User: The target is a putative pre-16S rRNA nuclease from Pseudomonadota, possibly only one domain of it. The binder is a 74-residue helical minibinder.
Target sequence: MKLVMPETFLAFDFGTKYIGIAVGQAITQTATPLITLKARQGIPQWDQVQKIITEWEPHGLVVGLALQPDGSDSATSLKARQFGDSLRKRFKLPVHFVEERLTSVAASHILKQQHHYSKDTDSDAMAAAIILESFLNRTKEFSLHATPQSTV
Starting binder: SMLKLIAELIYQYAKLAYKFAKRYFKLKKEGASEEMIEAQFKAIIANAEMAIEYMKEYEEEKKRREEEGGGEED

This is the structural model for those sequences.
Amino acid sequence: MKLVMPETFLAFDFGTKYIGIAVGQAITQTATPLITLKARQGIPQWDQVQKIITEWEPHGLVVGLALQPDGSDSATSLKARQFGDSLRKRFKLPVHFVEERLTSVAASHILKQQHHYSKDTDSDAMAAAIILESFLNRTKEFSLHATPQSTV
Amino acid sequence: SMLKLIAELIYQYAKLAYKFAKRYFKLKKEGASEEMIEAQFKAIIANAEMAIEYMKEYEEEKKRREEEGGGEED
Repeated sequence: MKLVMPETFLAFDFGTKYIGIAVGQAITQTATPLITLKARQGIPQWDQVQKIITEWEPHGLVVGLALQPDGSDSATSLKARQFGDSLRKRFKLPVHFVEERLTSVAASHILKQQHHYSKDTDSDAMAAAIILESFLNRTKEFSLHATPQSTV
Repeated sequence: SMLKLIAELIYQYAKLAYKFAKRYFKLKKEGASEEMIEAQFKAIIANAEMAIEYMKEYEEEKKRREEEGGGEED
């Protein structure tokens, strides 16, 4: 059996009012919703983010970019990039962006199928888990095609 | 050493299983949705299974070293 440390990631479903958080691991191929934090114009209480990062000790962070259908940035995705930059600067961890032209239909369909969650904020944590699952699947495919490192 | 590395893996996966177990019971107490609760449960099981597999690796490696005349572990 191969000796593989559990590389843990935290993913963020960025929104200006709420930020959903999920945790996952490449080796187990699991993405688990954790919590939703309140935000004011995309700014969370950073001490709450620090607490989660301290608890889970992630090796990297993932931020979803809800791009327009044509692939251009939305107002929200521009703020998501700023949020990702703040994460990198504050916590000194790699930040990966998942650029998705997720149709709002797909996200809305998932929320509708899960609308009997006890609170609306569960949907943001679930969306973060979907973002993380997408990232973990891409890194699995990516390892088959060795690539140079890129950071920013 | 190989035994120390395997022991560290056991610990790390067990620690993750414990973190998800804490969340599982917290969410049940808070009346979270079944989907949220089930997601934590699946994560508990996935990490616990990894820890168990490395416990088997640990015992196999320990037996192998004993058959080779007793290896000291760093």
Where on the target does the binder sit?

Advisor: It sits on an exposed patch built from several pieces of the target: the N-terminal stretch Met1 to Pro6, the turn at Ile27 and Thr28, strand residues such as Val23, Gln25, Thr32, Pro33 and Leu34, and the helix end at Glu55 and Trp56, with Glu57 just beyond. The patch mixes greasy side chains, open backbone and negative charge. Two binder helices cover it. The structures are computed, and so is every outcome below, by comparing how a prediction model scores each interface; nothing is measured, and whether any of these designs binds is unknown.

User: Start with helix 2 of the binder. What if a mutant carries methionine 36 to tyrosine and methionine 50 to glycine?

Advisor: It is inferior by the score, so the starting design remains the incumbent. Met36 packs against the target's Pro33, Asp122 and Met126; Tyr36 keeps all three and adds a hydrogen bond to the backbone of Asp122. Met50 only grazes Ile27 and Thr28, and Gly50 reaches nothing. Nearby, binder Tyr54 loses its packing on the target's Leu3. Glycine's lack of a side chain may be the cost, but the pair is not separated.

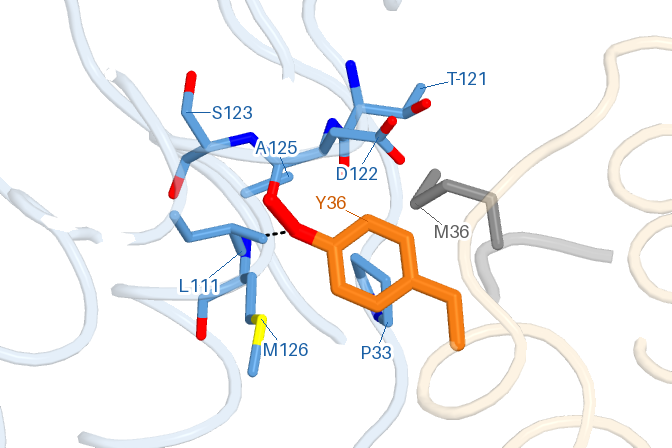
Binder methionine 36 to tyrosine, near the target's Pro33, Asp122 and Met126. Here and below, any dashes link polar atoms that lie close in one sampled model; the discussion ignores those that don't recur across predictions.

User: Now three substitutions: leucine 9 to isoleucine, arginine 23 to tyrosine and asparagine 47 to glutamate. What do those residues do beforehand?

Advisor: Predicted affinity falls sharply, and the incumbent stays. Beforehand, Leu9 packs on the target's Leu3 and Met5, Arg23 hydrogen-bonds to the backbone of Leu34 while lying against Leu34 and Trp56, and Asn47 hydrogen-bonds to Gln25. The model gives no reliable placement for the mutant, so its new contacts can't be read. Tyrosine lacks arginine's positive charge, which may matter beside an acidic helix end, but the blame could lie with any of the three.

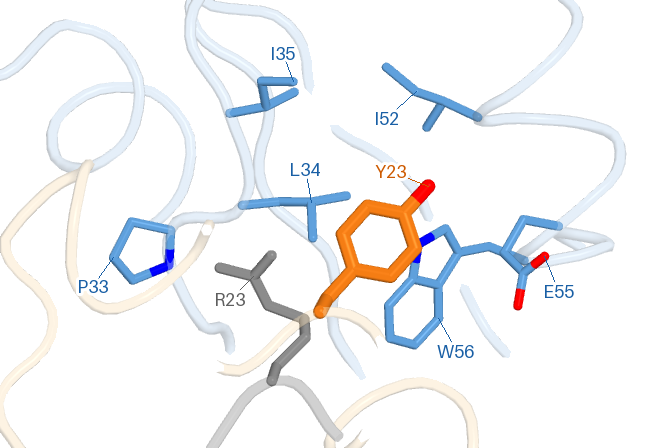
Binder arginine 23 to tyrosine, near the target's Leu34, Glu55 and Trp56.

User: What about two aromatic positions on helix 1, tyrosine 13 to tryptophan and phenylalanine 20 to tyrosine?

Advisor: This mutant is superior by the score and becomes the incumbent. Tyr13 hydrogen-bonds to the backbone of the target's Val4 and packs on Pro6 and Ile27. Trp13 keeps all that and spreads onto Gln25 and Thr28. Phe20 packs on Val23, Thr32 and Trp56; Tyr20 holds these and both packs on and hydrogen-bonds to Gln25. A broader ring at 13 and an added hydroxyl at 20 plausibly help, though their shares are unknown.

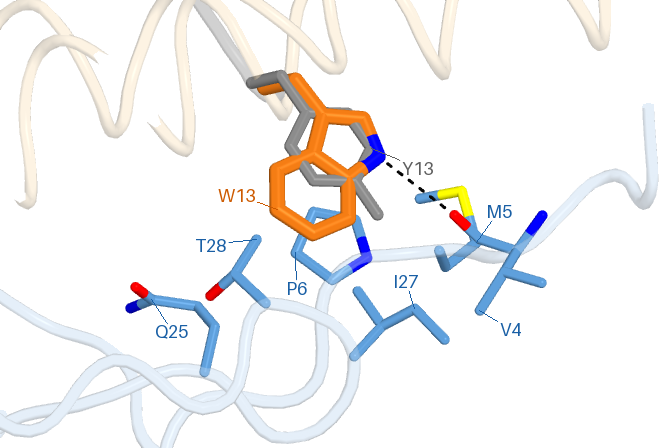
Binder tyrosine 13 to tryptophan, among the target's Val4, Pro6, Gln25, Ile27 and Thr28.

User: On that new incumbent, try arginine 23 to glutamine with methionine 36 to tyrosine.

Advisor: The combination is computed to be unfavorable and is not carried forward. Gln23 still hydrogen-bonds to the backbone of the target's Leu34 and packs on it, as Arg23 does. Tyr36 keeps Pro33 and gains Asp122, Ala125 and Met126, with a hydrogen bond to the backbone of Asp122. Binder Lys19 and Lys22 even gain salt bridges with the target's Glu57 and Glu55. The contacts therefore don't explain the decline.

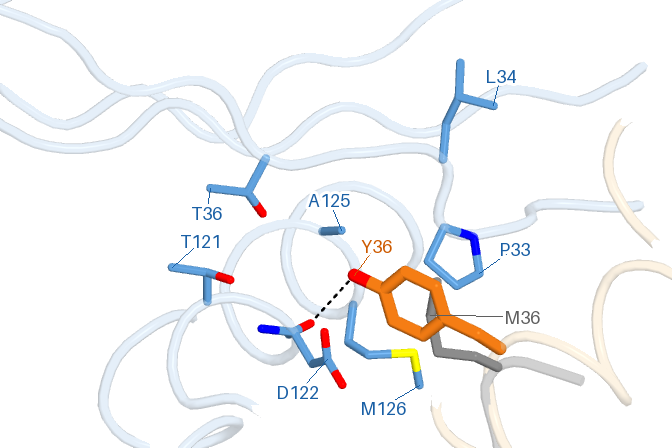
Binder methionine 36 to tyrosine, near the target's Pro33, Asp122, Ala125 and Met126.

User: Moving along helix 2: glutamine 40 to tyrosine, methionine 50 to isoleucine and tyrosine 54 to glutamine. Does swapping an aromatic in at one end and out at the other pay?

Advisor: As a set, yes: predicted affinity rises, and this is the new incumbent. Gln40 hydrogen-bonds to the backbone of the target's Pro33; Tyr40 does too, and also packs on Pro33 and Thr32. Met50 has only loose contact, whereas Ile50 packs on Val4. Gln54 keeps Tyr54's hydrogen bonds to the backbone of Lys2 and Val4, trading packing on Met1 and Leu3 for Val4. The extra aromatic surface at 40 is a likely contributor, not a proven one.

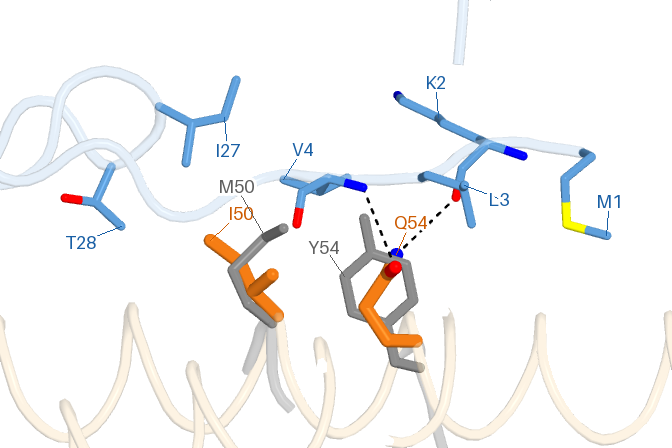
Binder tyrosine 54 to glutamine and methionine 50 to isoleucine, near the target's Lys2, Leu3 and Val4.

User: Next, lysine 19 to histidine and glutamate 57 to methionine, both in the binder.

Advisor: That mutant is inferior by the score, so the incumbent holds. His19 retains what Lys19 has, a hydrogen bond to the backbone of the target's Glu55 and packing on Trp56. Binder Glu57 packs on Met1 and Lys2 and hydrogen-bonds to the backbone of Lys2; Met57 adds packing on Leu3 but loses that bond. Binder Gln54 also lets go of Val4. Methionine's nonpolar side chain cannot replace the lost hydrogen bond, which may be part of the cost.

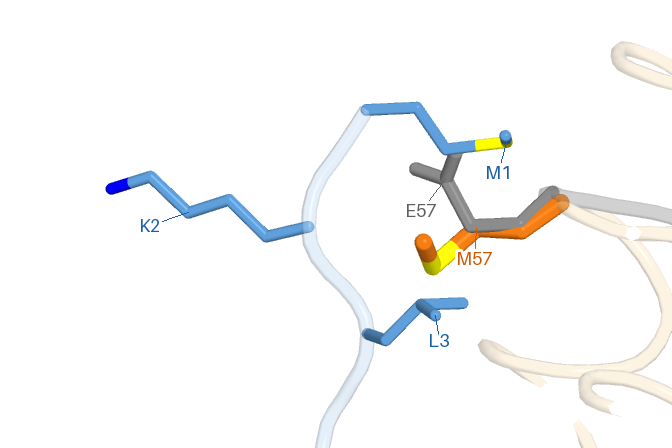
Binder glutamate 57 to methionine, beside the target's Met1, Lys2 and Leu3.

User: Then a broader change: leucine 16 to lysine, serine 33 to aspartate, tyrosine 40 to histidine and alanine 46 to isoleucine.

Advisor: By a large margin, it is computed to be unfavorable; nothing is kept. In the incumbent, Leu16 packs on the target's Gln25 and Trp56, Ser33 on Tyr117, Tyr40 on Thr32 and Pro33 with a hydrogen bond to the backbone of Pro33, and Ala46 on Thr28. The mutant's own placement is too uncertain to interpret. A charged lysine replacing a greasy leucine against Trp56 is one plausible problem, but four changes arrive together.

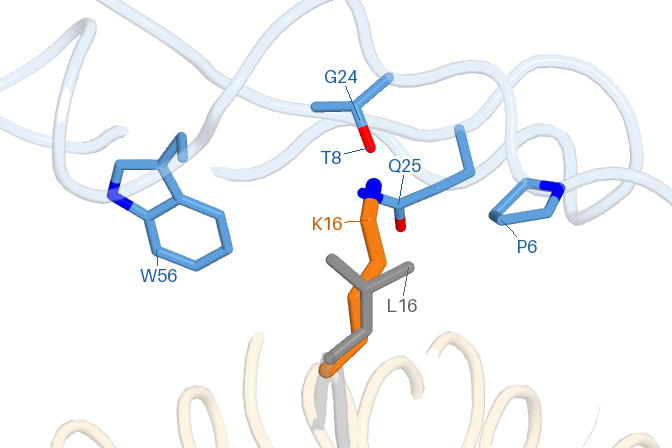
Binder leucine 16 to lysine, laid onto the earlier design's pose near the target's Gln25 and Trp56.

User: What happens with glutamate 8 to tyrosine and lysine 42 to arginine?

Advisor: Almost nothing: the score is level, and the incumbent is retained. Neither position has a steady contact with the target before or after. Binder Lys19 gains a salt bridge with the target's Glu57, without a visible benefit. Distance from the target probably explains the tolerance.

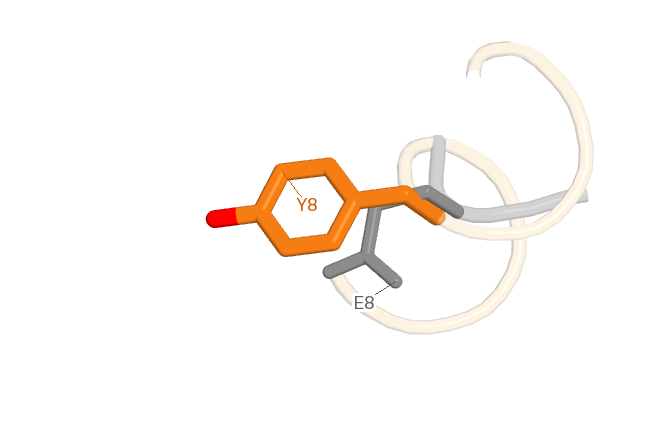
Binder glutamate 8 to tyrosine, with no target residue close enough to be drawn.

User: And glutamine 12 to methionine, methionine 36 to tyrosine and isoleucine 37 to leucine?

Advisor: Again the score hardly moves, and the incumbent stays. Gln12 merely brushes the target's Pro6, while Met12 packs on it. Tyr36 gives up Tyr117, keeps Pro33 and Asp122, adds Met126 and hydrogen-bonds to Asp122, including its backbone. Position 37 touches nothing either way. Binder Lys15 loses its salt bridge with the target's Glu57, which may offset the gains.

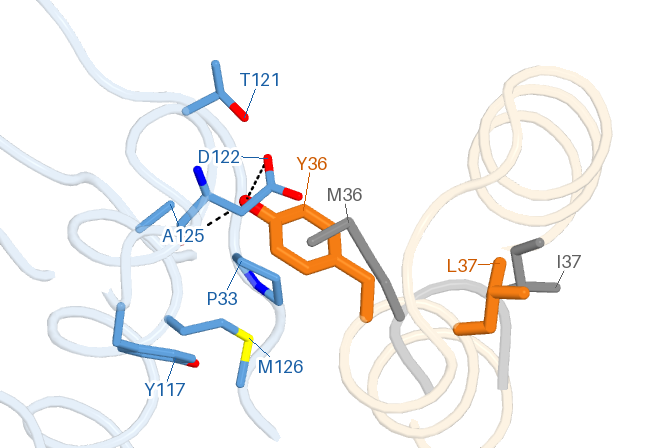
Binder methionine 36 to tyrosine and isoleucine 37 to leucine, near the target's Pro33, Asp122 and Met126.

User: How does isoleucine 6 to tyrosine fare alongside isoleucine 50 to threonine?

Advisor: Predicted affinity falls, leaving the incumbent in place. Ile6 packs on the target's Met1 and Leu3; Tyr6 keeps only Leu3. Ile50 packs on Val4, but Thr50 barely reaches Val4 and Thr28. Binder Met2 also drops off Leu3. Threonine is less greasy than isoleucine, so weaker nonpolar packing is a reasonable inference, though the two effects are merged.

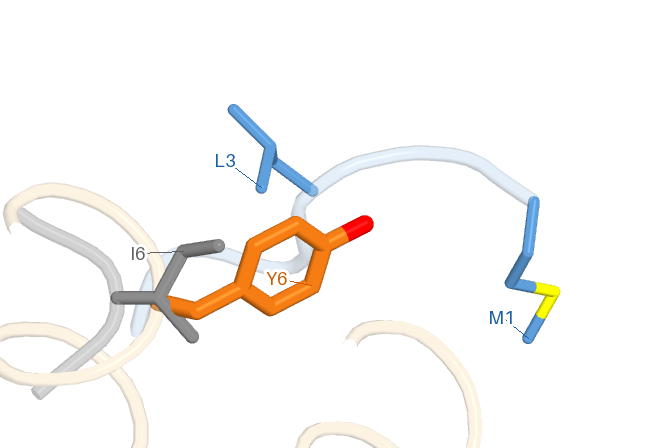
Binder isoleucine 6 to tyrosine, near the target's Met1 and Leu3.

User: Consider glutamine 12 to isoleucine with glutamine 54 to glutamate. Can a charge replace the amide?

Advisor: Not in this pairing: the mutant is inferior by the score and is dropped. Ile12 packs more firmly on the target's Pro6 than Gln12 does. Glu54 keeps packing on Val4 and the hydrogen bond to its backbone, but loses the one to the backbone of Lys2. Binder Lys15 also loses its salt bridge with the target's Glu57. Lost polar contacts may outweigh the gain at Pro6.

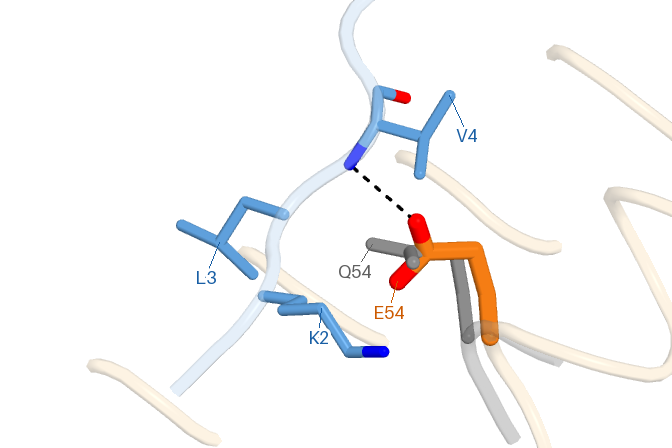
Binder glutamine 54 to glutamate, near the target's Lys2, Leu3 and Val4.

User: Now glutamate 8 to tyrosine and lysine 42 to arginine return, joined by leucine 9 to alanine and methionine 36 to leucine.

Advisor: This one is superior by the score and takes over as the incumbent. Tyr8 now packs on the target's Met5, while Ala9 only skims Leu3, Val4 and Met5, where Leu9 packs on Leu3 and Met5. Leu36 keeps Pro33 but gives up Tyr117 and Asp122; Arg42 touches nothing. Binder Leu16 gains Pro6, and Lys19 a salt bridge with the target's Glu57. Since the changes at 8 and 42 alone are neutral, the improvement needs Ala9, Leu36 or both, perhaps because a smaller residue at 9 makes room for Tyr8.

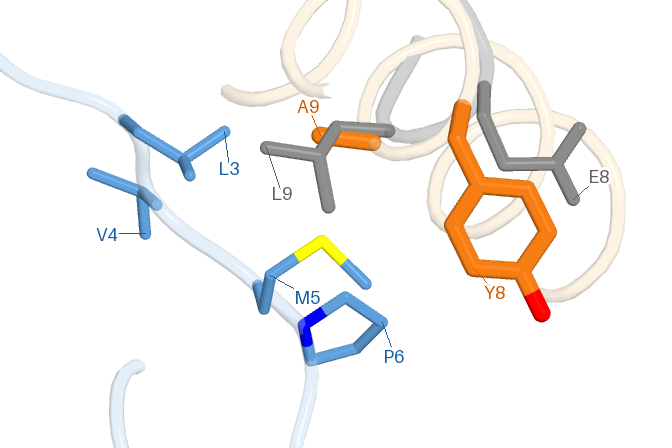
Binder leucine 9 to alanine and glutamate 8 to tyrosine, near the target's Leu3, Val4 and Met5.

User: With that as the base, what about tryptophan 13 to isoleucine, tyrosine 40 to alanine and glutamine 54 to methionine?

Advisor: The score drops, and the incumbent survives. Trp13 hydrogen-bonds to the backbone of the target's Val4 and packs on Val4, Met5, Pro6, Gln25 and Thr28; Ile13 keeps only Pro6. Ala40 loses Tyr40's hydrogen bond to the backbone of Pro33 and barely meets Thr32. Met54 loses both backbone hydrogen bonds, to Lys2 and Val4. All three replacements are nonpolar and cannot restore those bonds, a likely reason for the decline.

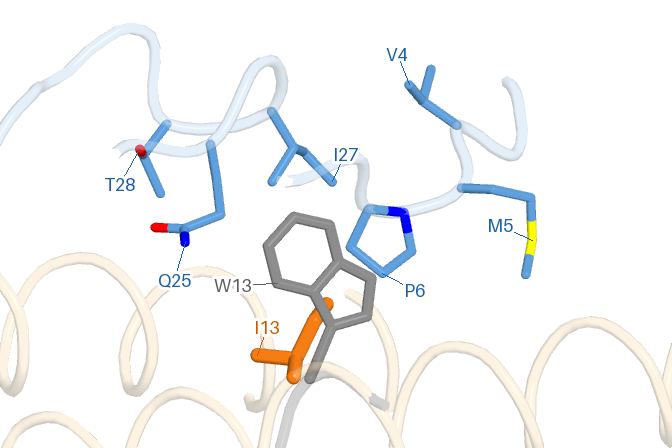
Binder tryptophan 13 to isoleucine, among the target's Val4, Met5, Pro6, Gln25 and Thr28.

User: Could the tryptophan move over by one? That is glutamine 12 to tryptophan and tryptophan 13 to leucine, plus alanine 9 to isoleucine.

Advisor: It is computed to be unfavorable, so Trp13 stays where it is. Trp12 packs on the target's Pro6, Glu57 and His59 and hydrogen-bonds to the backbone of Pro6, and Ile9 packs on Leu3 and Met5. But Leu13 keeps only Pro6, and binder Gln54 loses its hydrogen bonds to the backbone of Lys2 and Val4. The new contacts seem not to repay the lost ones.

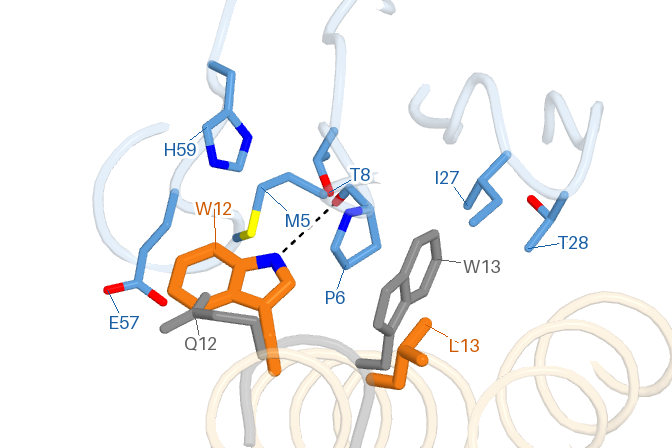
Binder tryptophan 13 to leucine and glutamine 12 to tryptophan, near the target's Pro6, Thr28, Glu57 and His59.

User: Try lysine 15 to arginine and glutamate 60 to arginine.

Advisor: No meaningful change by the score, and the incumbent is kept. Arg15 preserves Lys15's salt bridge with the target's Glu57, and position 60 has no steady contact in either version. Keeping the positive charge at 15 plausibly explains the even result.

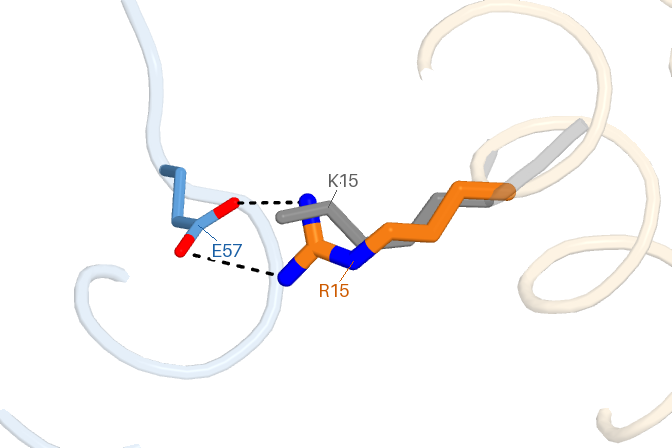
Binder lysine 15 to arginine, facing the target's Glu57.

User: And arginine 23 to asparagine, serine 33 to aspartate, leucine 36 to glutamine and glutamate 57 to arginine?

Advisor: Predicted affinity falls heavily, and the mutant is rejected. Arg23 packs on the target's Leu34 and hydrogen-bonds to its backbone; Asn23 loses both and barely touches Glu55 and Trp56. Asp33 packs on Thr121. Gln36 still packs on Pro33 and adds a hydrogen bond to its backbone. Arg57 keeps Met1 and Lys2 and bonds to the backbone of Met1, while binder Gln54 loses its bond to the backbone of Lys2. Asparagine's shorter, uncharged side chain may be one cause, but the four are not separated.

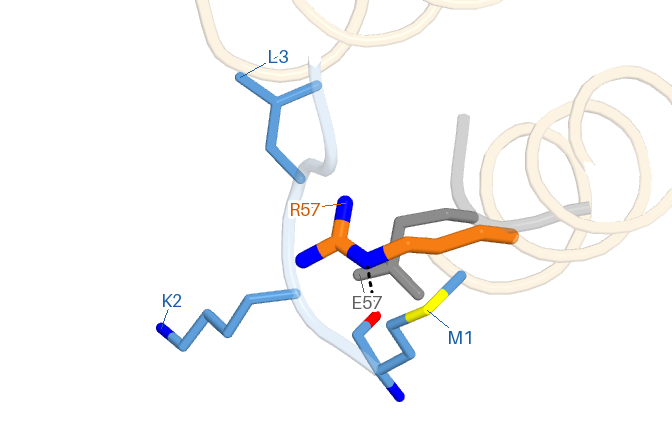
Binder glutamate 57 to arginine, near the target's Met1, Lys2 and Leu3.

User: Which design stands at the end, and what does this target want from a binder?

Advisor: The best is the mutant that brings in Tyr8, Ala9, Leu36 and Arg42 on top of the earlier gains. By the score it is far superior to the starting design.
Final binder: SMLKLIAYAIYQWAKLAYKYAKRYFKLKKEGASEELIEAYFRAIIANAEIAIEQMKEYEEEKKRREEEGGGEED

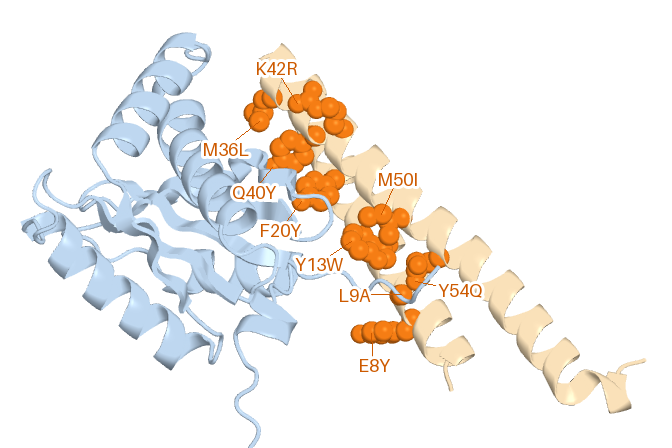
The whole final complex, target pale blue and binder pale orange, with side chains changed from the start as orange spheres.

The predictions favor a broad aromatic at binder position 13, where tryptophan covers the target's Pro6, Gln25 and Thr28 and reaches the backbone of Val4; isoleucine and leucine there appear only in losing sets. They favor tyrosine at 20 for Gln25 and at 40 for Thr32 and Pro33, and greasy leucine at 16 against Trp56.

Polar reach matters too. Gln54 holds the backbone of the target's Lys2 and Val4, and Arg23 that of Leu34; every replacement tried for either belongs to a losing set. A positive charge at 15 suits the target's Glu57, with lysine and arginine equivalent. Binder Glu57 is best left alone, since both methionine and arginine there come with losses.

Position 36 seems content with a compact greasy residue on Pro33: tyrosine gains contacts without ever improving the score. At 50, isoleucine looks safer than glycine or threonine. What to avoid, then, is trading away backbone hydrogen bonds for grease, or counting new contacts as proof of a gain. Most substitutions were tested in groups, so these are leanings rather than rules for single residues.